The target is a nuclear transport factor 2 family protein from Flavobacteriaceae.

Target sequence: MRKTLVTTLILLSQFVIAQTQKDSLQVKETVRKYIESFYLTQPEKGQESIHPLLAKRTIQEFADGSEFLKGMSFEEMNNLGKVFNAKGKYNKDSKKEIIILDMMDKTASVKLIAEGWVDYMHLGKINGKWKIINILWQISNK

Starting minibinder: MERLDVKGFSEEERRKKFDELYEIVRKEIEEKKSPKGQVLLDAFKKSIDKSIKRGEPLTNFSFDLLYDVYEYLQ

A model of the two together, with the target as the first chain:
């Protein structure tokens, strides 16, 4: 009886660990698809990686130096993806370091270090698929 | 095309420079006969106009959308 309980608990813990590792890989894959959609002009992959209710924001300035929160919608992101790399500045080797800061079974916090900027992201797992739902970003510090 | 840094410009100067860049891009679309370029320009202009109606300024980001369409046309 005690050996059966211990064996059951070990197997359950191994299943949870495997599921967590799968979720981590899927979160990283979603973020990789997102950034590569801009680098490689693949807007359909970008659309797959983000939720239609995406809130993408950054702090910008008025001419007098006062500040405001600038937003970008799902549709604006889709259109930007079509032209973002028009100059050919980016390629498959452009910087895209993906750091999972923390996660649970349906939520994740990620830092994406891109070529010239940083995205702080929240992802949600919805119907088995991880989607980006929030981005707060800024130009990289010097 | 060299990108203008508008950070040092007043809101009025930014408007003038933005209108100038918009016309450059519009004329480039006509010359290149690019319906996809026109769709992109219209979508970005609509987004920028909405931001202005919200009281937001024109920023380097606003100008970058137009520059990106220009580069797309090349």
């Amino acid at each position: 009886m005690r050996k059966t309980l211990v064996t059951t608990l070990i197997l359950l813990s191994q299943f949870v660990i495997a599921q967590t590792q799968k979720d981590s890989l899927q979160v990283k894959e979603t973020v990789r698809k997102y950034i590569e959609s801009f680098y490689l002009t693949q807007p359909e992959k970008g659309q797959e990686s983000i939720h239609p209710l995406l809130a993408k924001r950054t702090i910008q300035e008025f001419a007098d130096g006062s500040e405001f929160l600038k937003g970008m919608s799902f549709e604006e992101m889709n259109n930007l993806g079509k032209v973002f790399n028009a100059k050919g500045k980016y390629n498959k080797d452009s910087k895209k370091e993906i750091i999972i800061l923390d996660m649970m079974d349906k939520t994740a916090s990620v830092k994406l270090i891109a070529e010239g900027w940083v995205d702080y992201m929240h992802l949600g797992k919805i119907n088995g698929k991880w989607k980006i739902i929030n981005i707060l970003w800024q130009i990289s510090n010097k | 095309m060299e990108r203008l840094d508008v950070k040092g410009f007043s809101e009025e100067e930014r408007r003038k420079k933005f209108d100038e860049l918009y016309e450059i891009v519009r004329k480039e679309i006509e010359e290149k006969k690019s319906p996809k370029g026109q769709v992109l320009l219209d979508a970005f202009k609509k987004s920028i106009d909405k931001s202005i109606k919200r009281g937001e300024p024109l920023t380097n980001f606003s100008f970058d959308l137009l520059y990106d369409v220009y580069e797309y046309l090349q």

All structures and binding outcomes here are computer predictions, not measurements.

Problem: Imagine a variant that differs from the starting binder only by R3F/S10V/S51F. How would its predicted affinity compare?

Solution: It is far lower, with no reliable pose. Originally, binder Arg3 has no steady contact, while Ser10 and Ser51 graze target Ala63 and Lys70. All three become hydrophobic together, so none can be blamed individually.

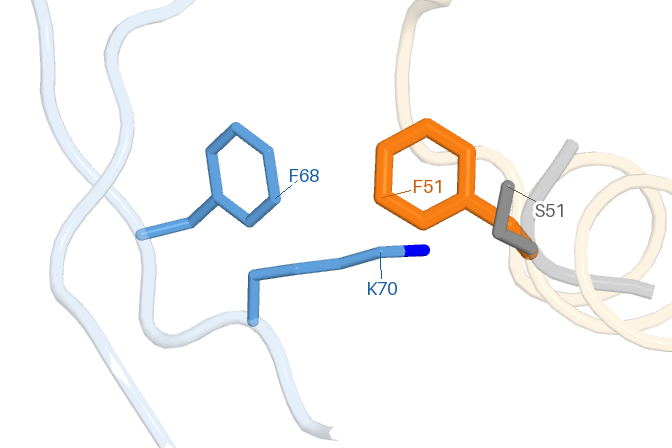
S51F near target Phe68 and Lys70, with the old side chain gray, the new one orange and target residues blue. These views use one predicted model apiece and draw its polar contacts as dashes; some don't hold up in repeat predictions, and the text doesn't count them.

Problem: How would you characterise the impact of R14Y on the modelled bound state?

Solution: It is greatly destabilised, and its geometry becomes uncertain. Arg14, in the binder's first helix, rests against target Ala63. A rigid ring may fit this loop less well than arginine's flexible chain.

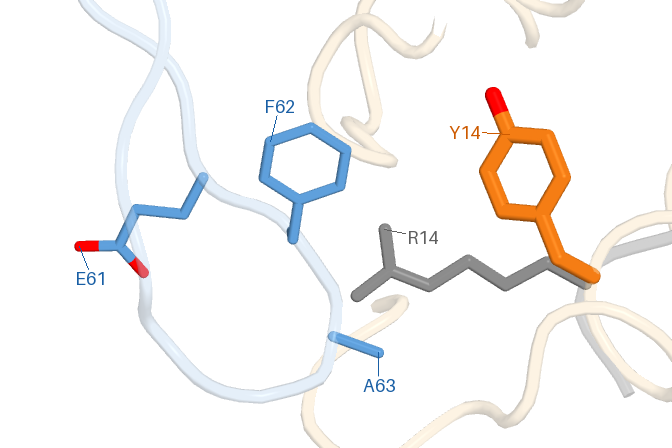
R14Y near target Glu61, Phe62 and Ala63.

Problem: Hypothetically, would F44L make binding worse or better?

Solution: Much worse, the prediction says, leaving no convincing complex. Phe44, in the binder's second helix, covers target Asn79, Leu80 and Val83. Leucine is also hydrophobic, but perhaps too small to replace the ring.

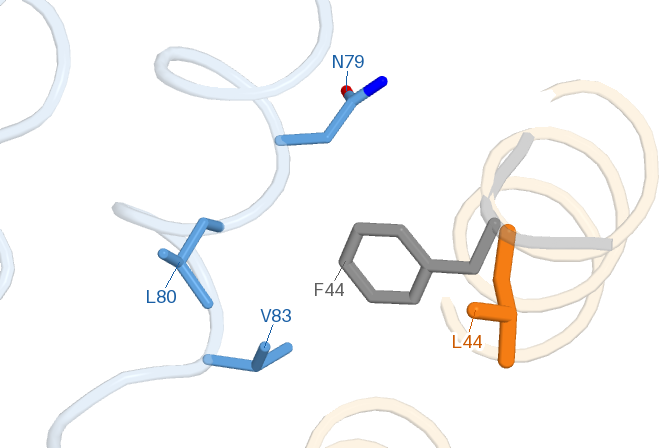
F44L near target Asn79, Leu80 and Val83.

Problem: Is E56D a gain-of-affinity substitution?

Solution: No, predicted affinity drops sharply and the pose is unresolved. The binder's loop residue Glu56 lies against target Phe68 and forms a salt bridge with Lys70. Aspartate keeps the charge but may lack the reach.

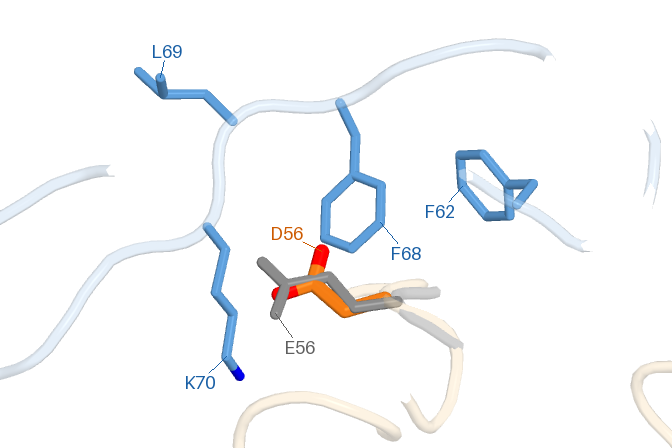
E56D near target Phe68 and Lys70.

Problem: Imagine changing only D68N. How would predicted affinity compare?

Solution: It is higher, and this variant becomes the working design. In the binder's third helix, Asp68 and Asn68 both touch target Val83, so contacts alone do not explain the gain. A neutral amide may sit more comfortably than a charge beside that hydrophobic residue.

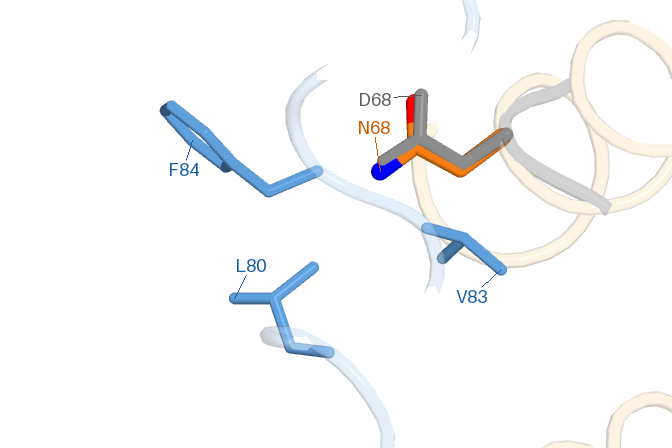
D68N near target Leu80, Val83 and Phe84.

Problem: What does S62W do to the modelled bound state?

Solution: It destabilises it. Ser62, in the binder's third helix, has no lasting contact, whereas tryptophan leans on target Lys70. That lysine loses its salt bridge to binder Glu56, which may outweigh the new packing.

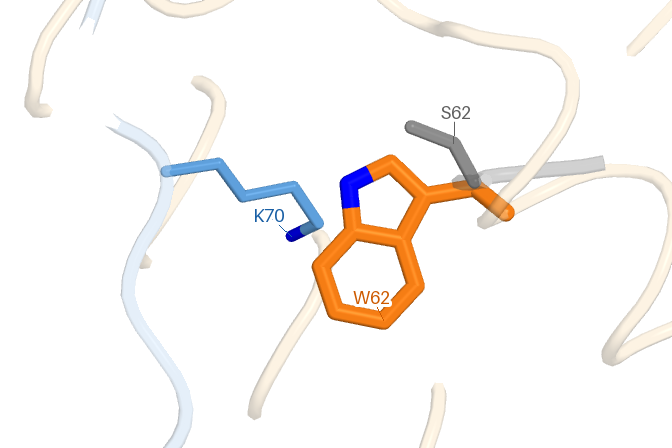
S62W near target Lys70.

Problem: Would E11W make predicted binding worse or better?

Solution: Much worse. Glu11, in the binder's first helix, touches target Ala63 and hydrogen-bonds to its backbone. Tryptophan makes no steady contact, and its bulk may be hard to accommodate here.

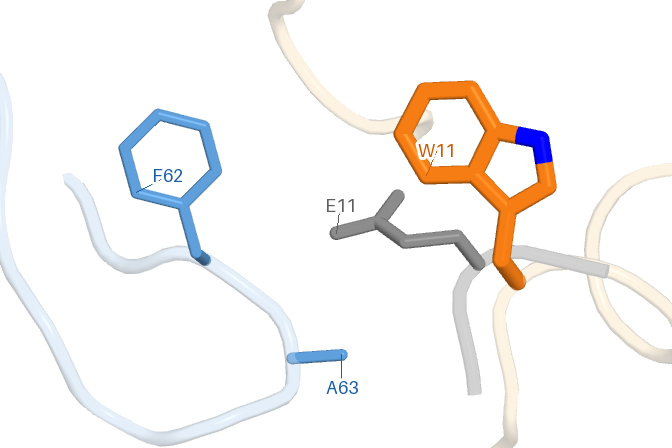
E11W near target Phe62 and Ala63.

Problem: Does P57L raise predicted affinity?

Solution: No, it reduces it. The binder's loop residue Pro57 sits against target Phe62 and Phe68. Leucine instead meets target Glu61 and Ala63, forming a backbone hydrogen bond with Glu61. Binder Glu11 loses its bond to Ala63 and Arg14 its packing there, suggesting a less favorable rearrangement.

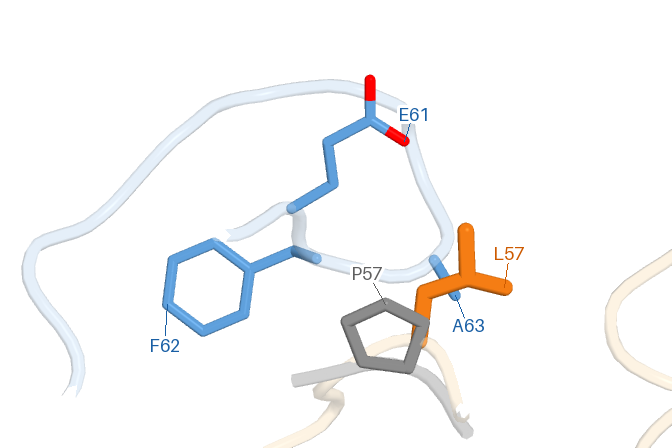
P57L near target Glu61, Phe62 and Ala63.

Problem: Suppose the working design acquires K7Q/F44Y/E71I. How would predicted affinity compare?

Solution: It is far lower, without a trustworthy pose. The substitutions remove the charge pairing binder Lys7 with target Glu61, add a hydroxyl to the ring facing target Leu80 and Val83, and remove an acid beside target Lys87. Any could contribute.

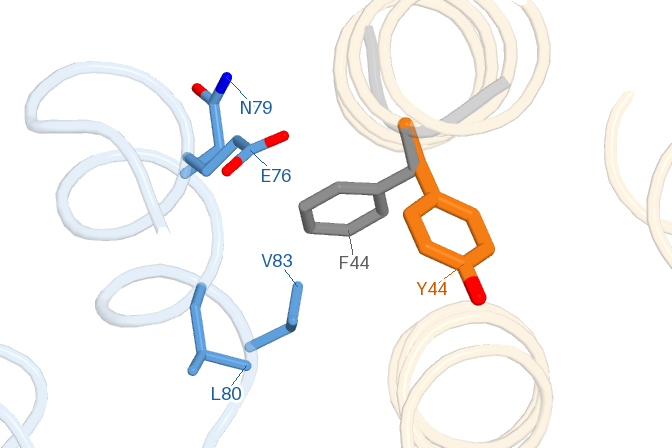
F44Y near target Asn79, Leu80 and Val83.

Problem: How does S47L affect the modelled bound state?

Solution: It stabilises it, and the substitution joins the working design. Ser47, in the binder's second helix, hydrogen-bonds to target Glu76. Leucine instead packs against target Asn79 and Leu80, which binder Phe44 relinquishes. Covering this partly hydrophobic patch seems worth more than the hydrogen bond.

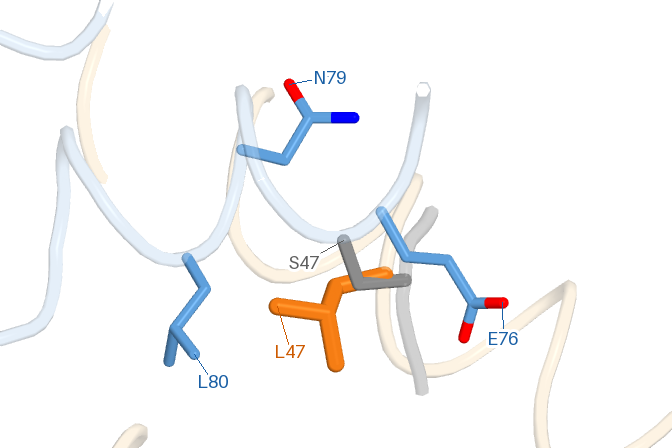
S47L near target Glu76, Asn79 and Leu80.

Problem: Hypothetically, would P57Y weaken or strengthen binding?

Solution: Neither, by prediction, so proline stays. Tyrosine abandons target Phe62 and Phe68, but binder Glu56 and Thr59 pick up those rings, perhaps compensating. Binder Glu11 also loses its contacts with target Ala63, without evident overall cost.

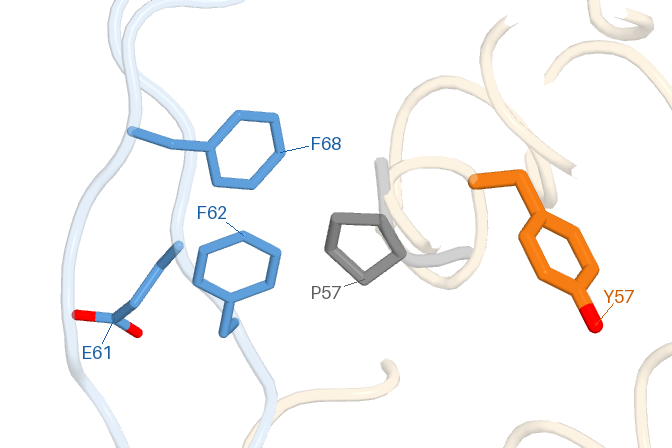
P57Y near target Phe62 and Phe68.

Problem: Is E71D expected to improve affinity?

Solution: No, predicted affinity is about unchanged, and the variant is set aside. In the binder's third helix, the shorter acid still touches target Lys87 but loses the salt bridge, which apparently contributes little.

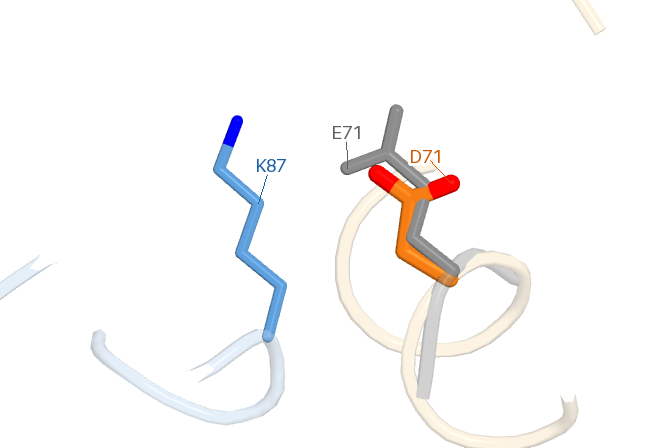
E71D near target Lys87.

Problem: Imagine a variant differing only by K33G. How would predicted affinity compare?

Solution: It is comparable, and the working design stands. Neither residue at this binder loop position holds a target contact. A salt bridge appears between binder Lys7 and target Glu61, with no clear benefit.

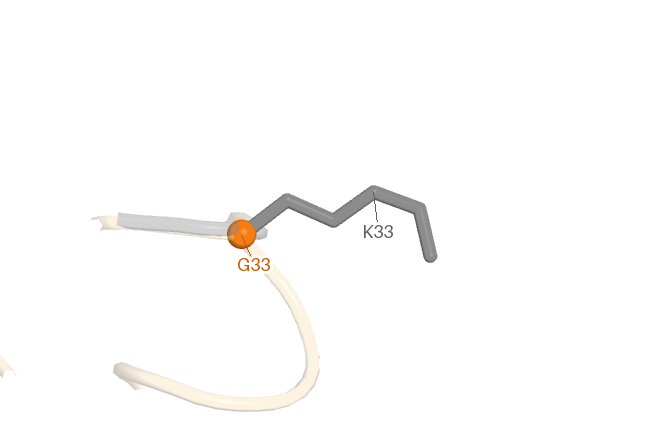
K33G, with no target residue close enough to draw.

Problem: How would you characterise the impact of S51K on the modelled bound state?

Solution: It is severely destabilised, with no dependable pose. Ser51, in the binder's second helix, only brushes target Lys70 and Glu76. Lysine may crowd this spot or repel Lys70. Crowding would also fit the earlier variant containing S51F.

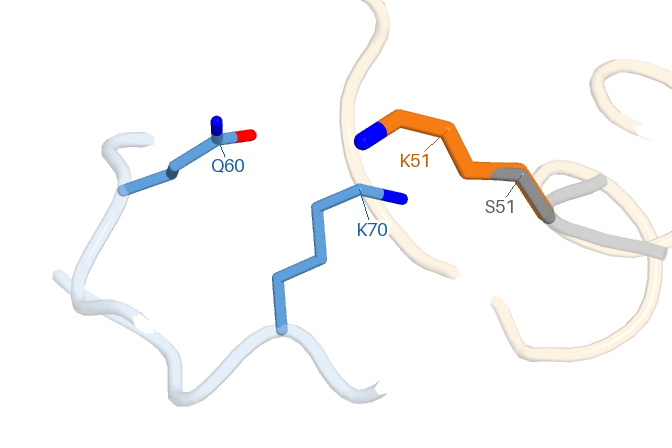
S51K near target Gln60 and Lys70.

Problem: Would R54K make predicted binding worse or better?

Solution: Worse. In the binder's second helix, both residues form a salt bridge with target Glu76 and hydrogen-bond to the Gly71 backbone, close to the positive Lys70. These contacts leave the decline unexplained, although elsewhere binder Asn68 loses a hydrogen bond it has by now formed with target Phe84's backbone.

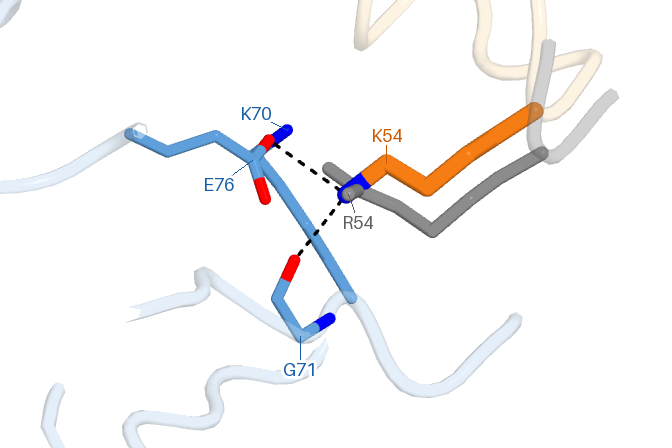
R54K near target Lys70, Gly71 and Glu76.

Problem: Is L65F a gain-of-affinity substitution?

Solution: No, predicted affinity falls steeply. Leu65, in the binder's third helix, nestles against target Leu80 and Val83, while phenylalanine keeps only Val83. Binder Asn68 and Glu71 also lose their holds on target Phe84 and Lys87, suggesting that the ring displaces the helix.

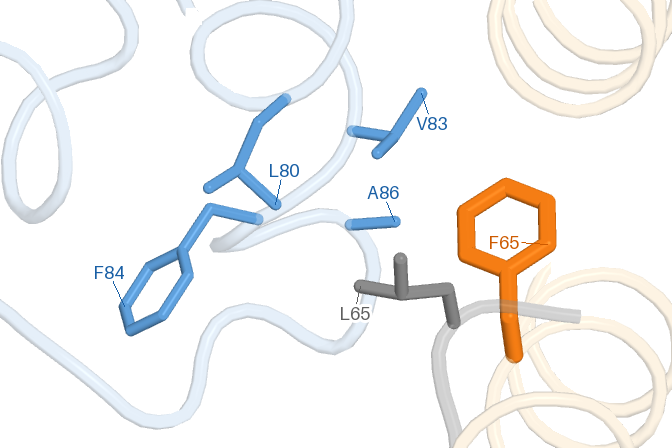
L65F near target Leu80, Val83 and Phe84.

Problem: Consider adding F9Y/K53E/E71D. How would predicted affinity compare?

Solution: It is higher, and all three enter the working design. Binder position 9 still skims target Ala63, position 53 still lacks a steady contact, and Asp71 touches target Lys87 without the salt bridge. Binder Arg3 gains packing on Lys87, but the contacts offer no clear explanation. E71D alone is neutral, so the gain probably involves the other substitutions or the combination.

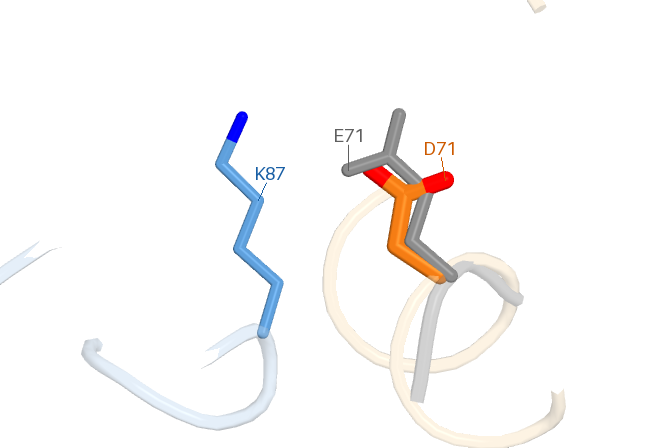
E71D near target Lys87.

Problem: What is the impact of E11Y on the modelled bound state?

Solution: It is greatly destabilised. Binder Glu11 now only grazes target Ala63, and tyrosine finds no steady partner. Binder Arg14 loses Ala63, and Leu47 loses target Asn79. As with tryptophan, the trouble may be aromatic bulk more than a lost glutamate contact.

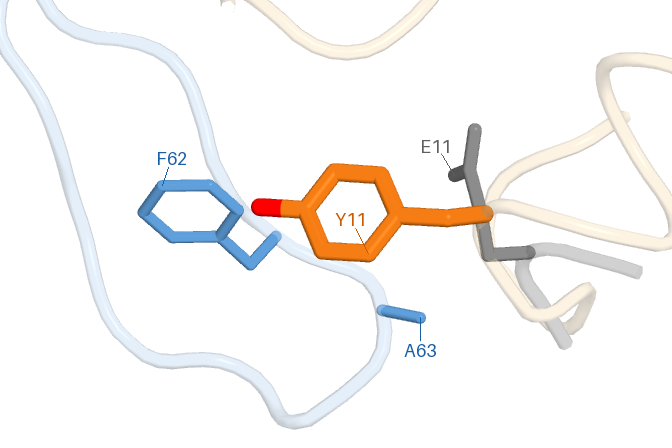
E11Y near target Phe62 and Ala63.

The best design carries F9Y/S47L/K53E/D68N/E71D. It has a confidently modelled interface and is predicted to bind far better than the starting binder.

Final sequence: MERLDVKGYSEEERRKKFDELYEIVRKEIEEKKSPKGQVLLDAFKKLIDKSIERGEPLTNFSFDLLYNVYDYLQ

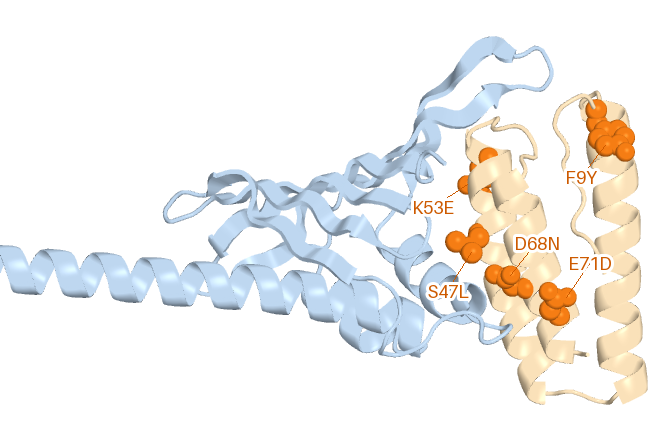
The final complex, with the target pale blue, the binder pale orange and the changed side chains as orange spheres.

Against the target's helix, the predictions favor well-fitted hydrophobic side chains: binder Leu47 and Leu65 on target Leu80, with Leu40 on Val83 and Ala86. They also favor neutral Asn68, which hydrogen-bonds to target Phe84's backbone. Binder Phe44 seems worth keeping, although its direct contacts fade.

Along the target's strands, they favor long charged side chains: binder Glu56 reaching target Lys70, and Arg54 linking the target's Gly71 backbone with its helical Glu76. Binder Pro57, Thr59 and Phe61 pack against target Phe62, Phe68 and Met72, while Arg14 rests on the neighboring loop at Ala63.

On the binder, the predictions argue against aromatic substitutions at 11, 14, 62 and 65, leucine at 44 or 57, lysine at 54, and shortening Glu56. Position 51 seems best left small, while 33 and 71 tolerate the single substitutions tried.